User: The target is a WGR domain-containing protein from Sirenicapillariaceae, possibly a single domain of it.

Target sequence: MNATITTIRKVTLNFFDPSCNSNKVWIGTVTSDGKFIAEWGRVLEGSHRQSKTKQFPSISQAENELDKKIAEKLGLWLSIHRNR

Starting nanobody, numbered sequentially: QVQLQESGGGSVQAGGSLKLSCAASGRIYGTYEIGWFRQAPGQDREFVATISSGGSTRYADSVKGRFTISRDNAKNTGYLQMNSLKPEDTAVYYCAAPVIRTGPGLIITIYWGQGTQVTVSS

Backbone model:
């Protein structure tokens, strides 16, 4: 029996803007070993995506980071108007 | 797949009115906001107004009291009534909507329309 790292939570954000021919993706994943993994890039670029991983002491802390990043990324929509 | 189409743009003199529409093609179920943004030449897109699925509204300070956002959930259409228009309201107006669906995990797609030109002459 091997210790299996599983996905606790995964959120995919797609940003589709035909006015400037933009099609981008951001993916946040929390794993059972307390990692938060962010991946992002243009959908049409093919295989090359950027990635960043942060290790947290607990799954709860990694999930808090995921929630924070979701709010920041949806702030392309929401942060534009938070101060208005 | 969802497409947003704006209509109702045009040219008016200062003090005039226009009503913009944002029609969503495709079936959208669940909770989503409809929002309006605008972009003047050489500027970034600026928030104008948003309306939640439940009808709660928010406005940029520059348009409060002059613009009214509304929605018709049965038609998947949002509206922006623009009254007392000023030359500084001249911009391309875009509608946008976050659409939530399930897949591997939670998938949120922010769809934007192509934009409609509003020109206000003094």
């Amino acid at each position: 029996m091997n210790a299996t790292i599983t996905t606790i939570r995964k959120v995919t954000l797609n940003f589709f803007d035909p006015s400037c021919n933009s099609n981008k993706v951001w993916i946040g994943t929390v794993t059972s070993d307390g990692k938060f993994i962010a991946e992002w890039g243009r959908v049409l670029e093919g295989s090359h995506r950027q990635s960043k991983t942060k290790q947290f002491p607990s799954i709860s802390q990694a999930e808090n980071e995921l929630d924070k990043k979701i709010a920041e990324k949806l702030g392309l929509w929401l942060s534009i108007h938070r101060n208005r | 797949q969802v497409q947003l189409q704006e209509s109702g743009g045009g040219s008016v003199q200062a003090g005039g009115s226009l009503k913009l529409s944002c029609a969503a093609s495709g079936r959208i179920y669940g909770t989503y906001e409809i929002g309006w943004f605008r972009q003047a030449p050489g500027q970034d897109r600026e928030f104008v107004a948003t309306i939640s699925s439940g009808g709660s509204t928010r406005y940029a300070d520059s348009v409060k009291g002059r613009f009214t956002i509304s929605r018709d959930n049965a038609k998947n259409t949002g509206y922006l009534q623009m009254n007392s228009l000023k030359p500084e309201d001249t911009a391309v107006y875009y509608c946008a909507a976050p659409v939530i669906r399930t897949g591997p995990g939670l998938i949120i797609t922010i769809y934007w329309g192509q934009g409609t030109q509003v020109t206000v002459s003094s």

Advisor: Every structure and effect here is a computed prediction, with no experimental confirmation.

User: The nanobody's E33 and I34 in CDR1 graze target W77, and I107 in CDR3 rests on target T12. If I introduce E33F/I34A/I107D, does predicted binding go down?

Advisor: Yes, it drops sharply, and the complex has no reliable pose. Aspartate may suit the T12 contact poorly, or the CDR1 changes may disturb the fold, but their effects cannot be separated.

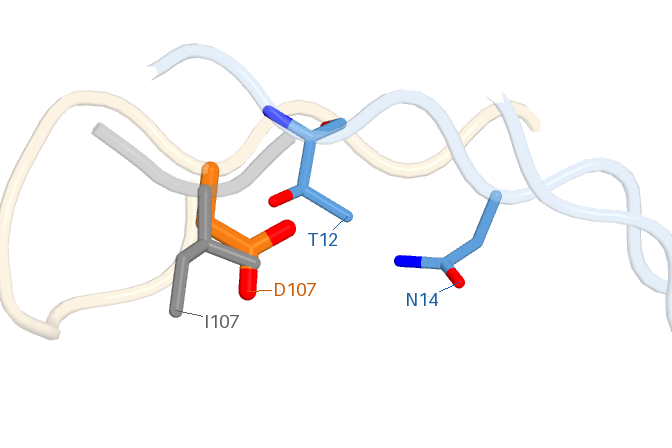
I107D near target T12 and N14, with the old side chain gray, the new one orange and target residues blue. The close-ups each come from a single predicted structure, whose polar contacts are dashed; the description keeps to bonds found in a majority of the models.

User: Y59 in CDR2 has no consistent contact. In CDR3, I108 touches target L13, I110 touches F15 and L74, and their backbones hydrogen-bond to the target's at T12, N14 and F16. Would Y59R/I108P/I110V tighten or loosen the modelled grip?

Advisor: Loosen it greatly, leaving the pose uncertain. Those backbone bonds pair CDR3 with a target strand, as in a β-sheet. Proline lacks the amide hydrogen for such pairing, making it a suspect, though it is not tested alone.

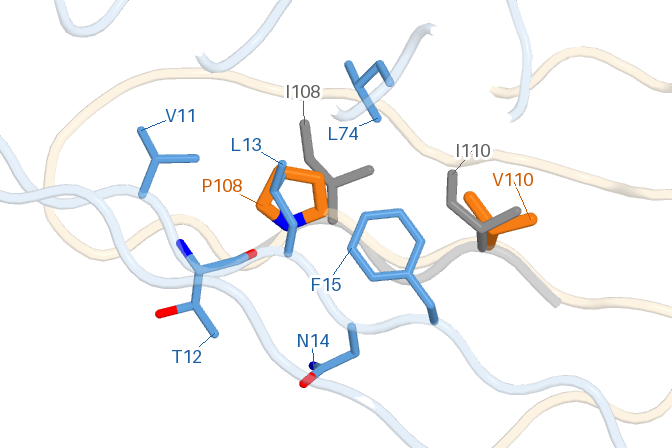
I108P/I110V laid onto the earlier design's pose, beside target V11 to F15 and L74.

User: Y111 in CDR3 lies against target F16. Is predicted binding improved by Y111D?

Advisor: It appears not; it worsens severely, with no dependable pose. A short, charged side chain is probably a poor neighbour for a nonpolar phenyl ring.

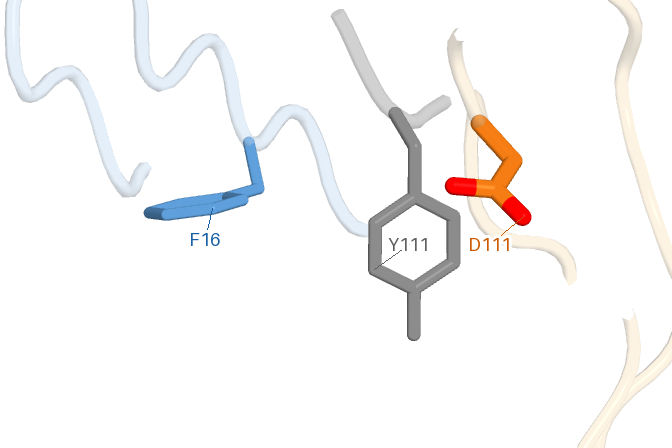
Y111D beside target F16.

User: L106 in CDR3 makes backbone hydrogen bonds with target K10 and T12. Compare the L106A variant with the working design, still the starting nanobody: which is predicted to bind more tightly?

Advisor: The working design. The variant cannot be placed reliably. Alanine can make the same backbone bonds, so the larger side chain presumably helps hold this end of the strand.

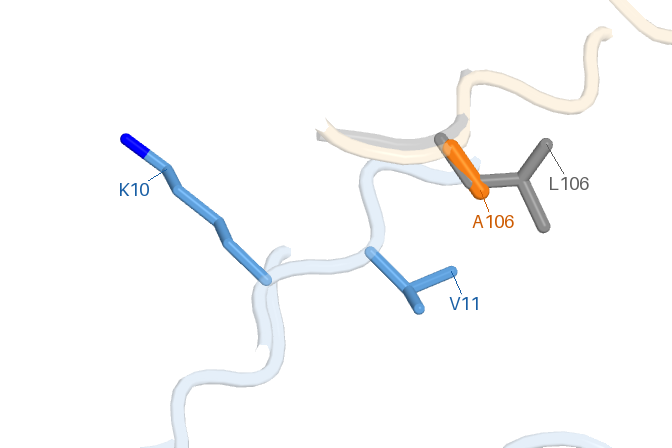
L106A near target K10 and V11.

User: I110 pairs with the backbone of target N14 and F16 and touches F15 and L74. How would you classify the effect of I110L on predicted affinity: enhancing, neutral or detrimental?

Advisor: Strongly enhancing, and this becomes the working design. Leucine keeps the backbone bonds and the F15 contact but loses L74. Its different branching may fit better here, although the contacts do not explain so large a gain.

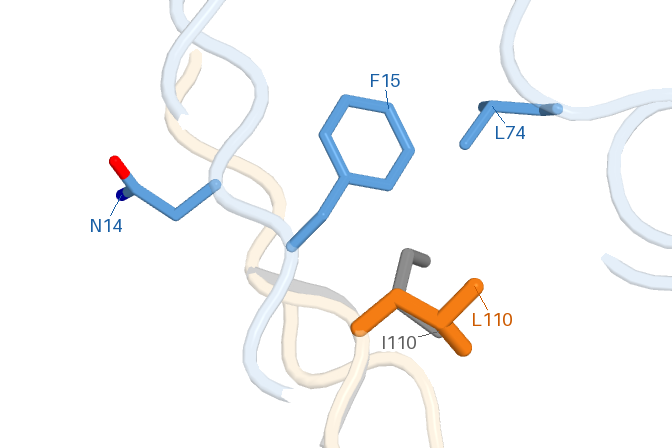
I110L with target N14, F15 and L74.

User: G105 in CDR3 only brushes target K10. Will G105D let the binder engage more strongly in the model?

Advisor: No, about as strongly, so it is not kept. Aspartate settles against K10 without forming a salt bridge, while binder E33 loses contact with target W77. Placing opposite charges close together seems insufficient here.

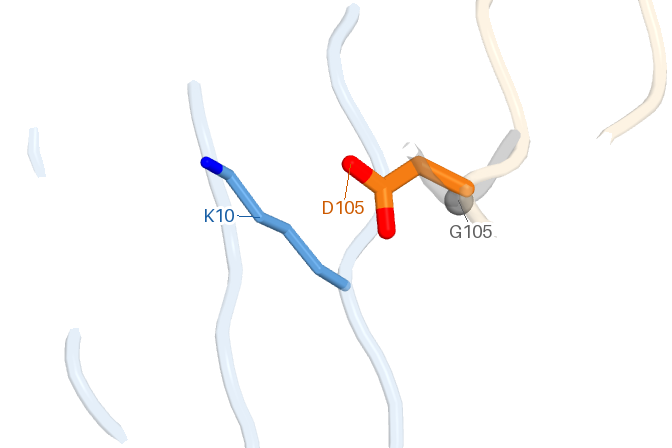
G105D next to target K10.

User: G35 in CDR1 grazes target W77, G105 grazes K10, and I108 pairs with T12 and N14 while touching L13. If I introduce G35S/G105A/I108S, does computed binding go down?

Advisor: Yes, steeply, and no trustworthy pose emerges. Serine at 108 would remove nonpolar bulk beside L13, a plausible cause, but the other two mutations may contribute.

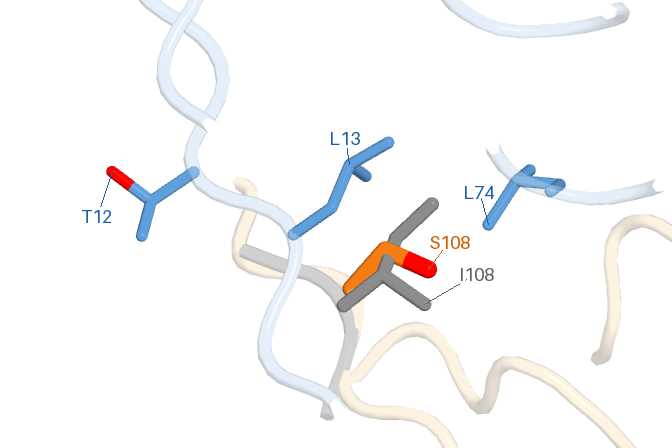
I108S near target T12, L13 and L74.

User: A97 in CDR3 has only a glancing contact with target W77. Would A97K tighten or loosen the predicted grip?

Advisor: Loosen it. Lysine still only skims W77, and binder I108 gains a contact with target L74. Neither accounts for the loss; perhaps a long, charged side chain fits badly at the base of the loop.

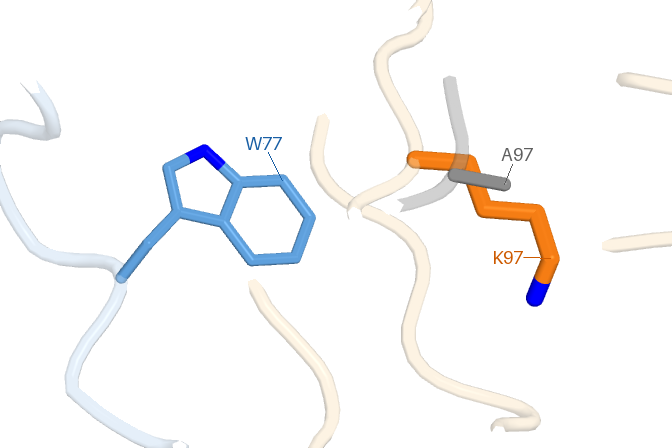
A97K near target W77.

User: P98 in CDR3 sits against target W77. Is modelled binding improved by P98M?

Advisor: It appears so, and P98M joins I110L in the working design. Methionine keeps the W77 contact, while binder A96 gains contact with target W77, I108 with L74 and T109 with F16. A flexible, nonpolar residue may let the whole loop settle closer than rigid proline does.

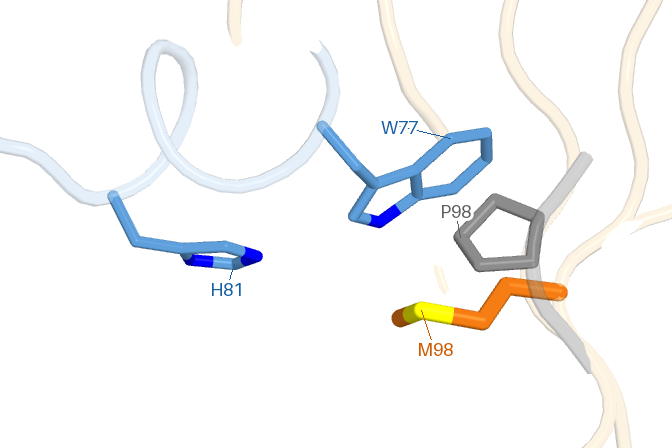
P98M with target W77 and H81.

User: R58 in CDR2 touches target I80, hydrogen-bonds to its backbone and lies near the like-charged R84. T109 hydrogen-bonds to target N14, and both T109 and Y111 touch F16. Which is predicted to bind more tightly, R58H/T109I/Y111M or the working design?

Advisor: The working design, by a wide margin; the variant's pose is unresolved. Isoleucine lacks threonine's hydroxyl and histidine lacks arginine's reach, so hydrogen bonds may be lost, but no single mutation can be blamed.

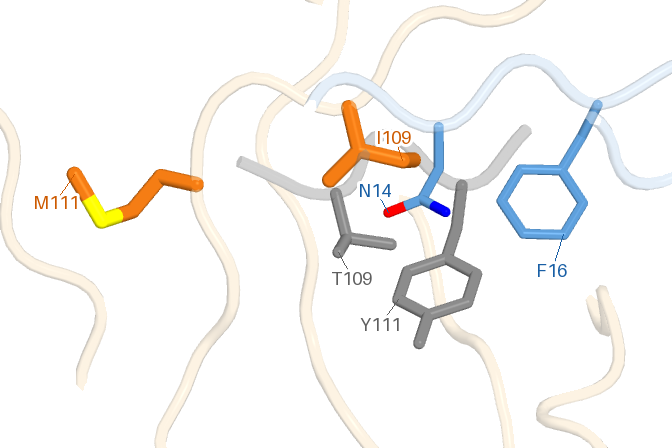
T109I/Y111M beside target N14 and F16.

User: Y29 in CDR1 makes no lasting contact, G105 brushes target K10, and L110, paired with N14 and F16, now touches F15 and W77. Is Y29L/G105D/L110I enhancing, neutral or detrimental for predicted affinity?

Advisor: Enhancing, and all three enter the working design. L29 stays off the target, D105 meets K10, and the restored I110 reaches L74 as well as F15 and W77. Binder W112 also gains contact with target F16. Credit cannot be assigned, especially as G105D alone was neutral and leucine earlier beat isoleucine. The better residue at 110 may depend on its surroundings.

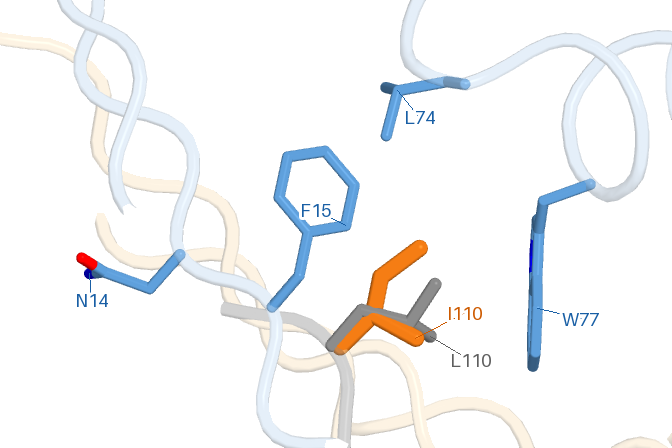
L110I among target N14, F15, L74 and W77.

User: L106 pairs with target K10 and T12 and now also touches V11. Will L106M give stronger predicted engagement?

Advisor: No, about the same, so leucine stays. Methionine preserves both the backbone bonds and the V11 contact. Given the loss with alanine, this position seems to need a sizeable nonpolar side chain more than an exact shape.

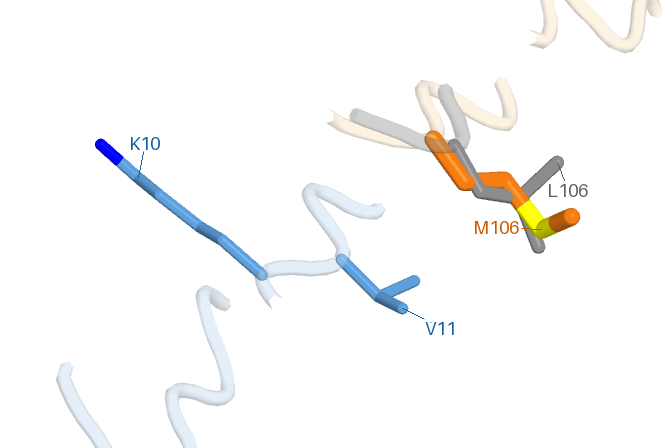
L106M beside target K10 and V11.

User: D105 leans on target K10. If I introduce D105N, does modelled binding go down?

Advisor: No, it holds steady, and aspartate is retained. Asparagine touches K10 too, though binder R58 loses contact with target I80. As with the earlier change from glycine, charge at 105 appears to matter little.

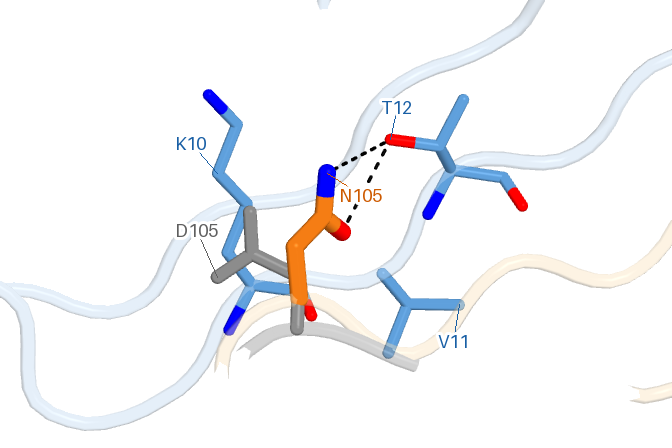
D105N near target K10, V11 and T12.

User: I108 pairs with target T12 and N14, and its side chain meets L13 and L74. Would I108T tighten or loosen the computed grip?

Advisor: Loosen it a great deal. Threonine keeps the backbone bonds and L13 but loses L74, and binder I110 loses target W77. Strand pairing alone thus seems inadequate without nonpolar bulk bridging the target's strand and helix. That also fits the losses in candidates carrying proline or serine here.

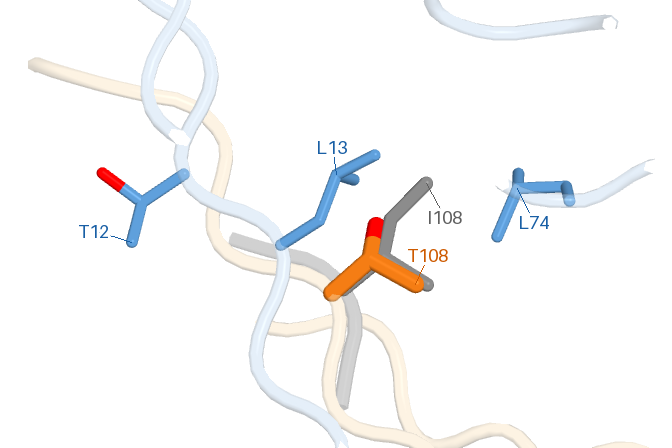
I108T with target T12, L13 and L74.

User: Y111 still rests on target F16. Is predicted binding improved by Y111V?

Advisor: It appears not; it hardly changes, and tyrosine stays. Valine only grazes F16, while binder W112 loses target F16 and R45 loses target L76. The ring seems dispensable, so aspartate's earlier penalty more likely reflects charge or poor strand-forming tendency than size.

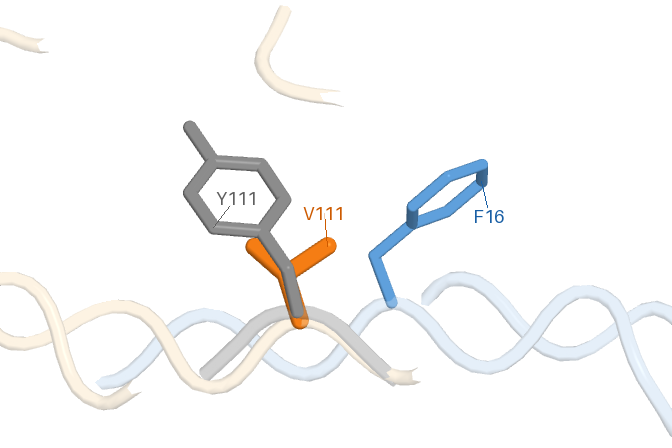
Y111V beside target F16.

User: A96 and M98 in CDR3 both touch target W77, and Y111 touches F16. Compare A96M/M98W/Y111W with the working design: which has the tighter predicted binding?

Advisor: The working design. All three positions keep their partners, W98 adds target I80 and a hydrogen bond to H81, and binder I100 reaches W77. However, binder F37 loses target W77, Y94 loses S19 and I108 loses L74. The combined bulk may shift the nanobody off its established contacts.

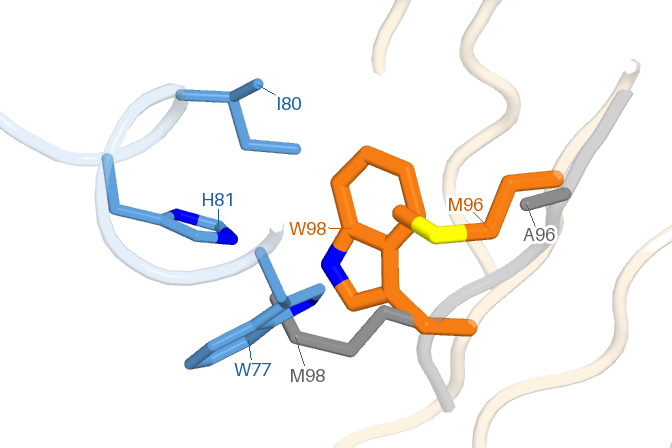
M98W and A96M near target W77, I80 and H81.

User: R58 lies against target I80. Would you class R58E as enhancing, neutral or detrimental for modelled affinity?

Advisor: Neutral, so arginine remains. Glutamate trades the I80 contact for a salt bridge with target R84, and binder W112 loses target F16. These changes may cancel, or the bridge may be worth little because water competes for both charges.

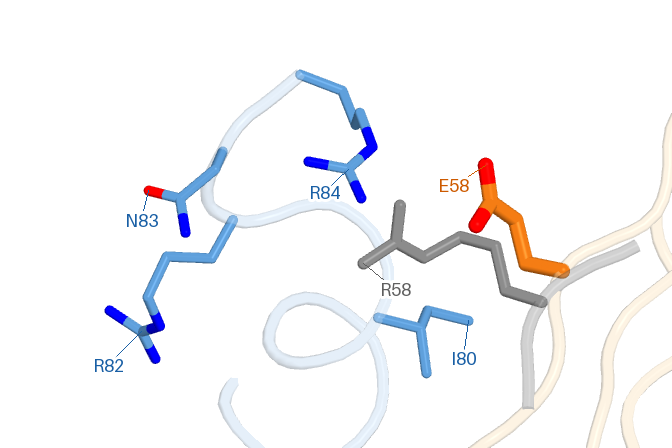
R58E near target I80, R82, N83 and R84.

User: Y111 meets target F16. Will Y111F let the binder engage more strongly in the prediction?

Advisor: No, about as strongly, and it is not adopted. Phenylalanine keeps the F16 contact, suggesting that tyrosine's hydroxyl adds little.

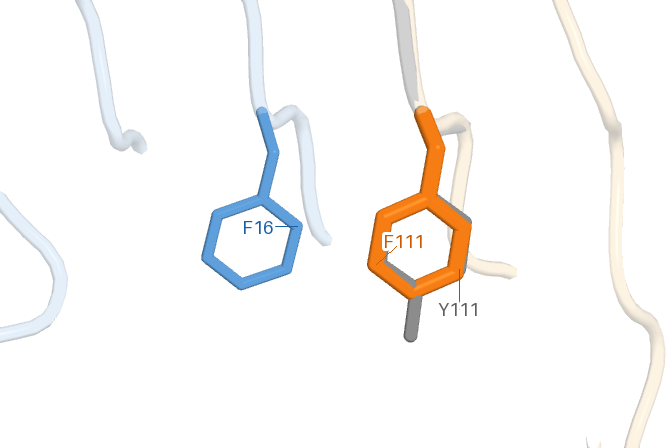
Y111F against target F16.

User: A97 still just skims target W77. If I introduce A97K into the current working design, does predicted binding go down?

Advisor: Yes, it drops, as it did before. Lysine gains no further hold on W77, and this time binder F47 and R58 both lose target I80. The repeated loss suggests that lysine fits this position poorly and disturbs the seating of nearby residues.

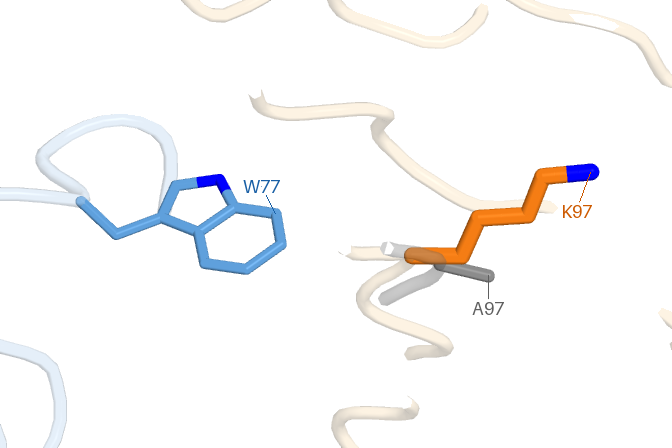
A97K beside target W77.

User: Which design comes out best overall?

Advisor: The working design, which differs from the start by Y29L/P98M/G105D, with position 110 back to isoleucine. It is predicted to bind far better than the starting nanobody, and its modelled interface is confident.

Its sequence: QVQLQESGGGSVQAGGSLKLSCAASGRILGTYEIGWFRQAPGQDREFVATISSGGSTRYADSVKGRFTISRDNAKNTGYLQMNSLKPEDTAVYYCAAMVIRTGPDLIITIYWGQGTQVTVSS

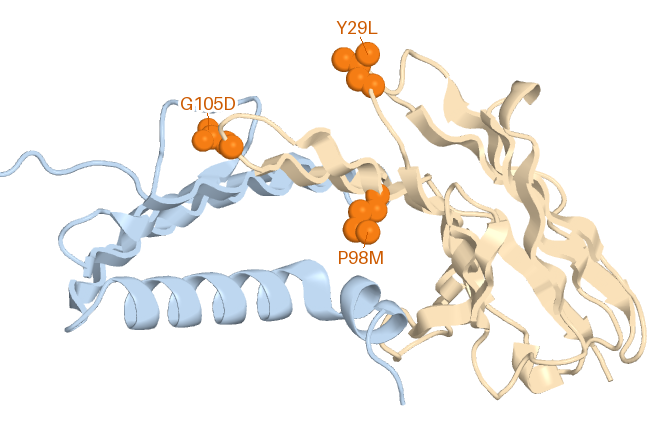
The whole final complex, with the target pale blue, the binder pale orange and side chains that differ from the start as orange spheres.

User: What does this target want from a binder?

Advisor: The predictions favor a CDR3 that extends the target's sheet, with binder positions 106, 108, 110 and 112 pairing backbone to backbone along target K10 to F16. That strand also needs nonpolar side chains: leucine or methionine at 106 against V11, isoleucine at 108 against L13 and L74, and isoleucine or leucine at 110 against F15, depending on context. Position 111, beside F16, accepts tyrosine, phenylalanine or valine.

On the target's helix, the predictions favor methionine over proline at 98, against W77. The best model also has framework F37 on target L76 and W77, F47 on I80, and R45 in a salt bridge with D17, though these three are never varied. Charge at 58 and 105 seems to make little difference.

The predictions argue against alanine at 106, threonine at 108, aspartate at 111 and lysine at 97. On weaker evidence from combined mutations, they also discourage proline or serine at 108 and enlarging 96, 98 and 111 together.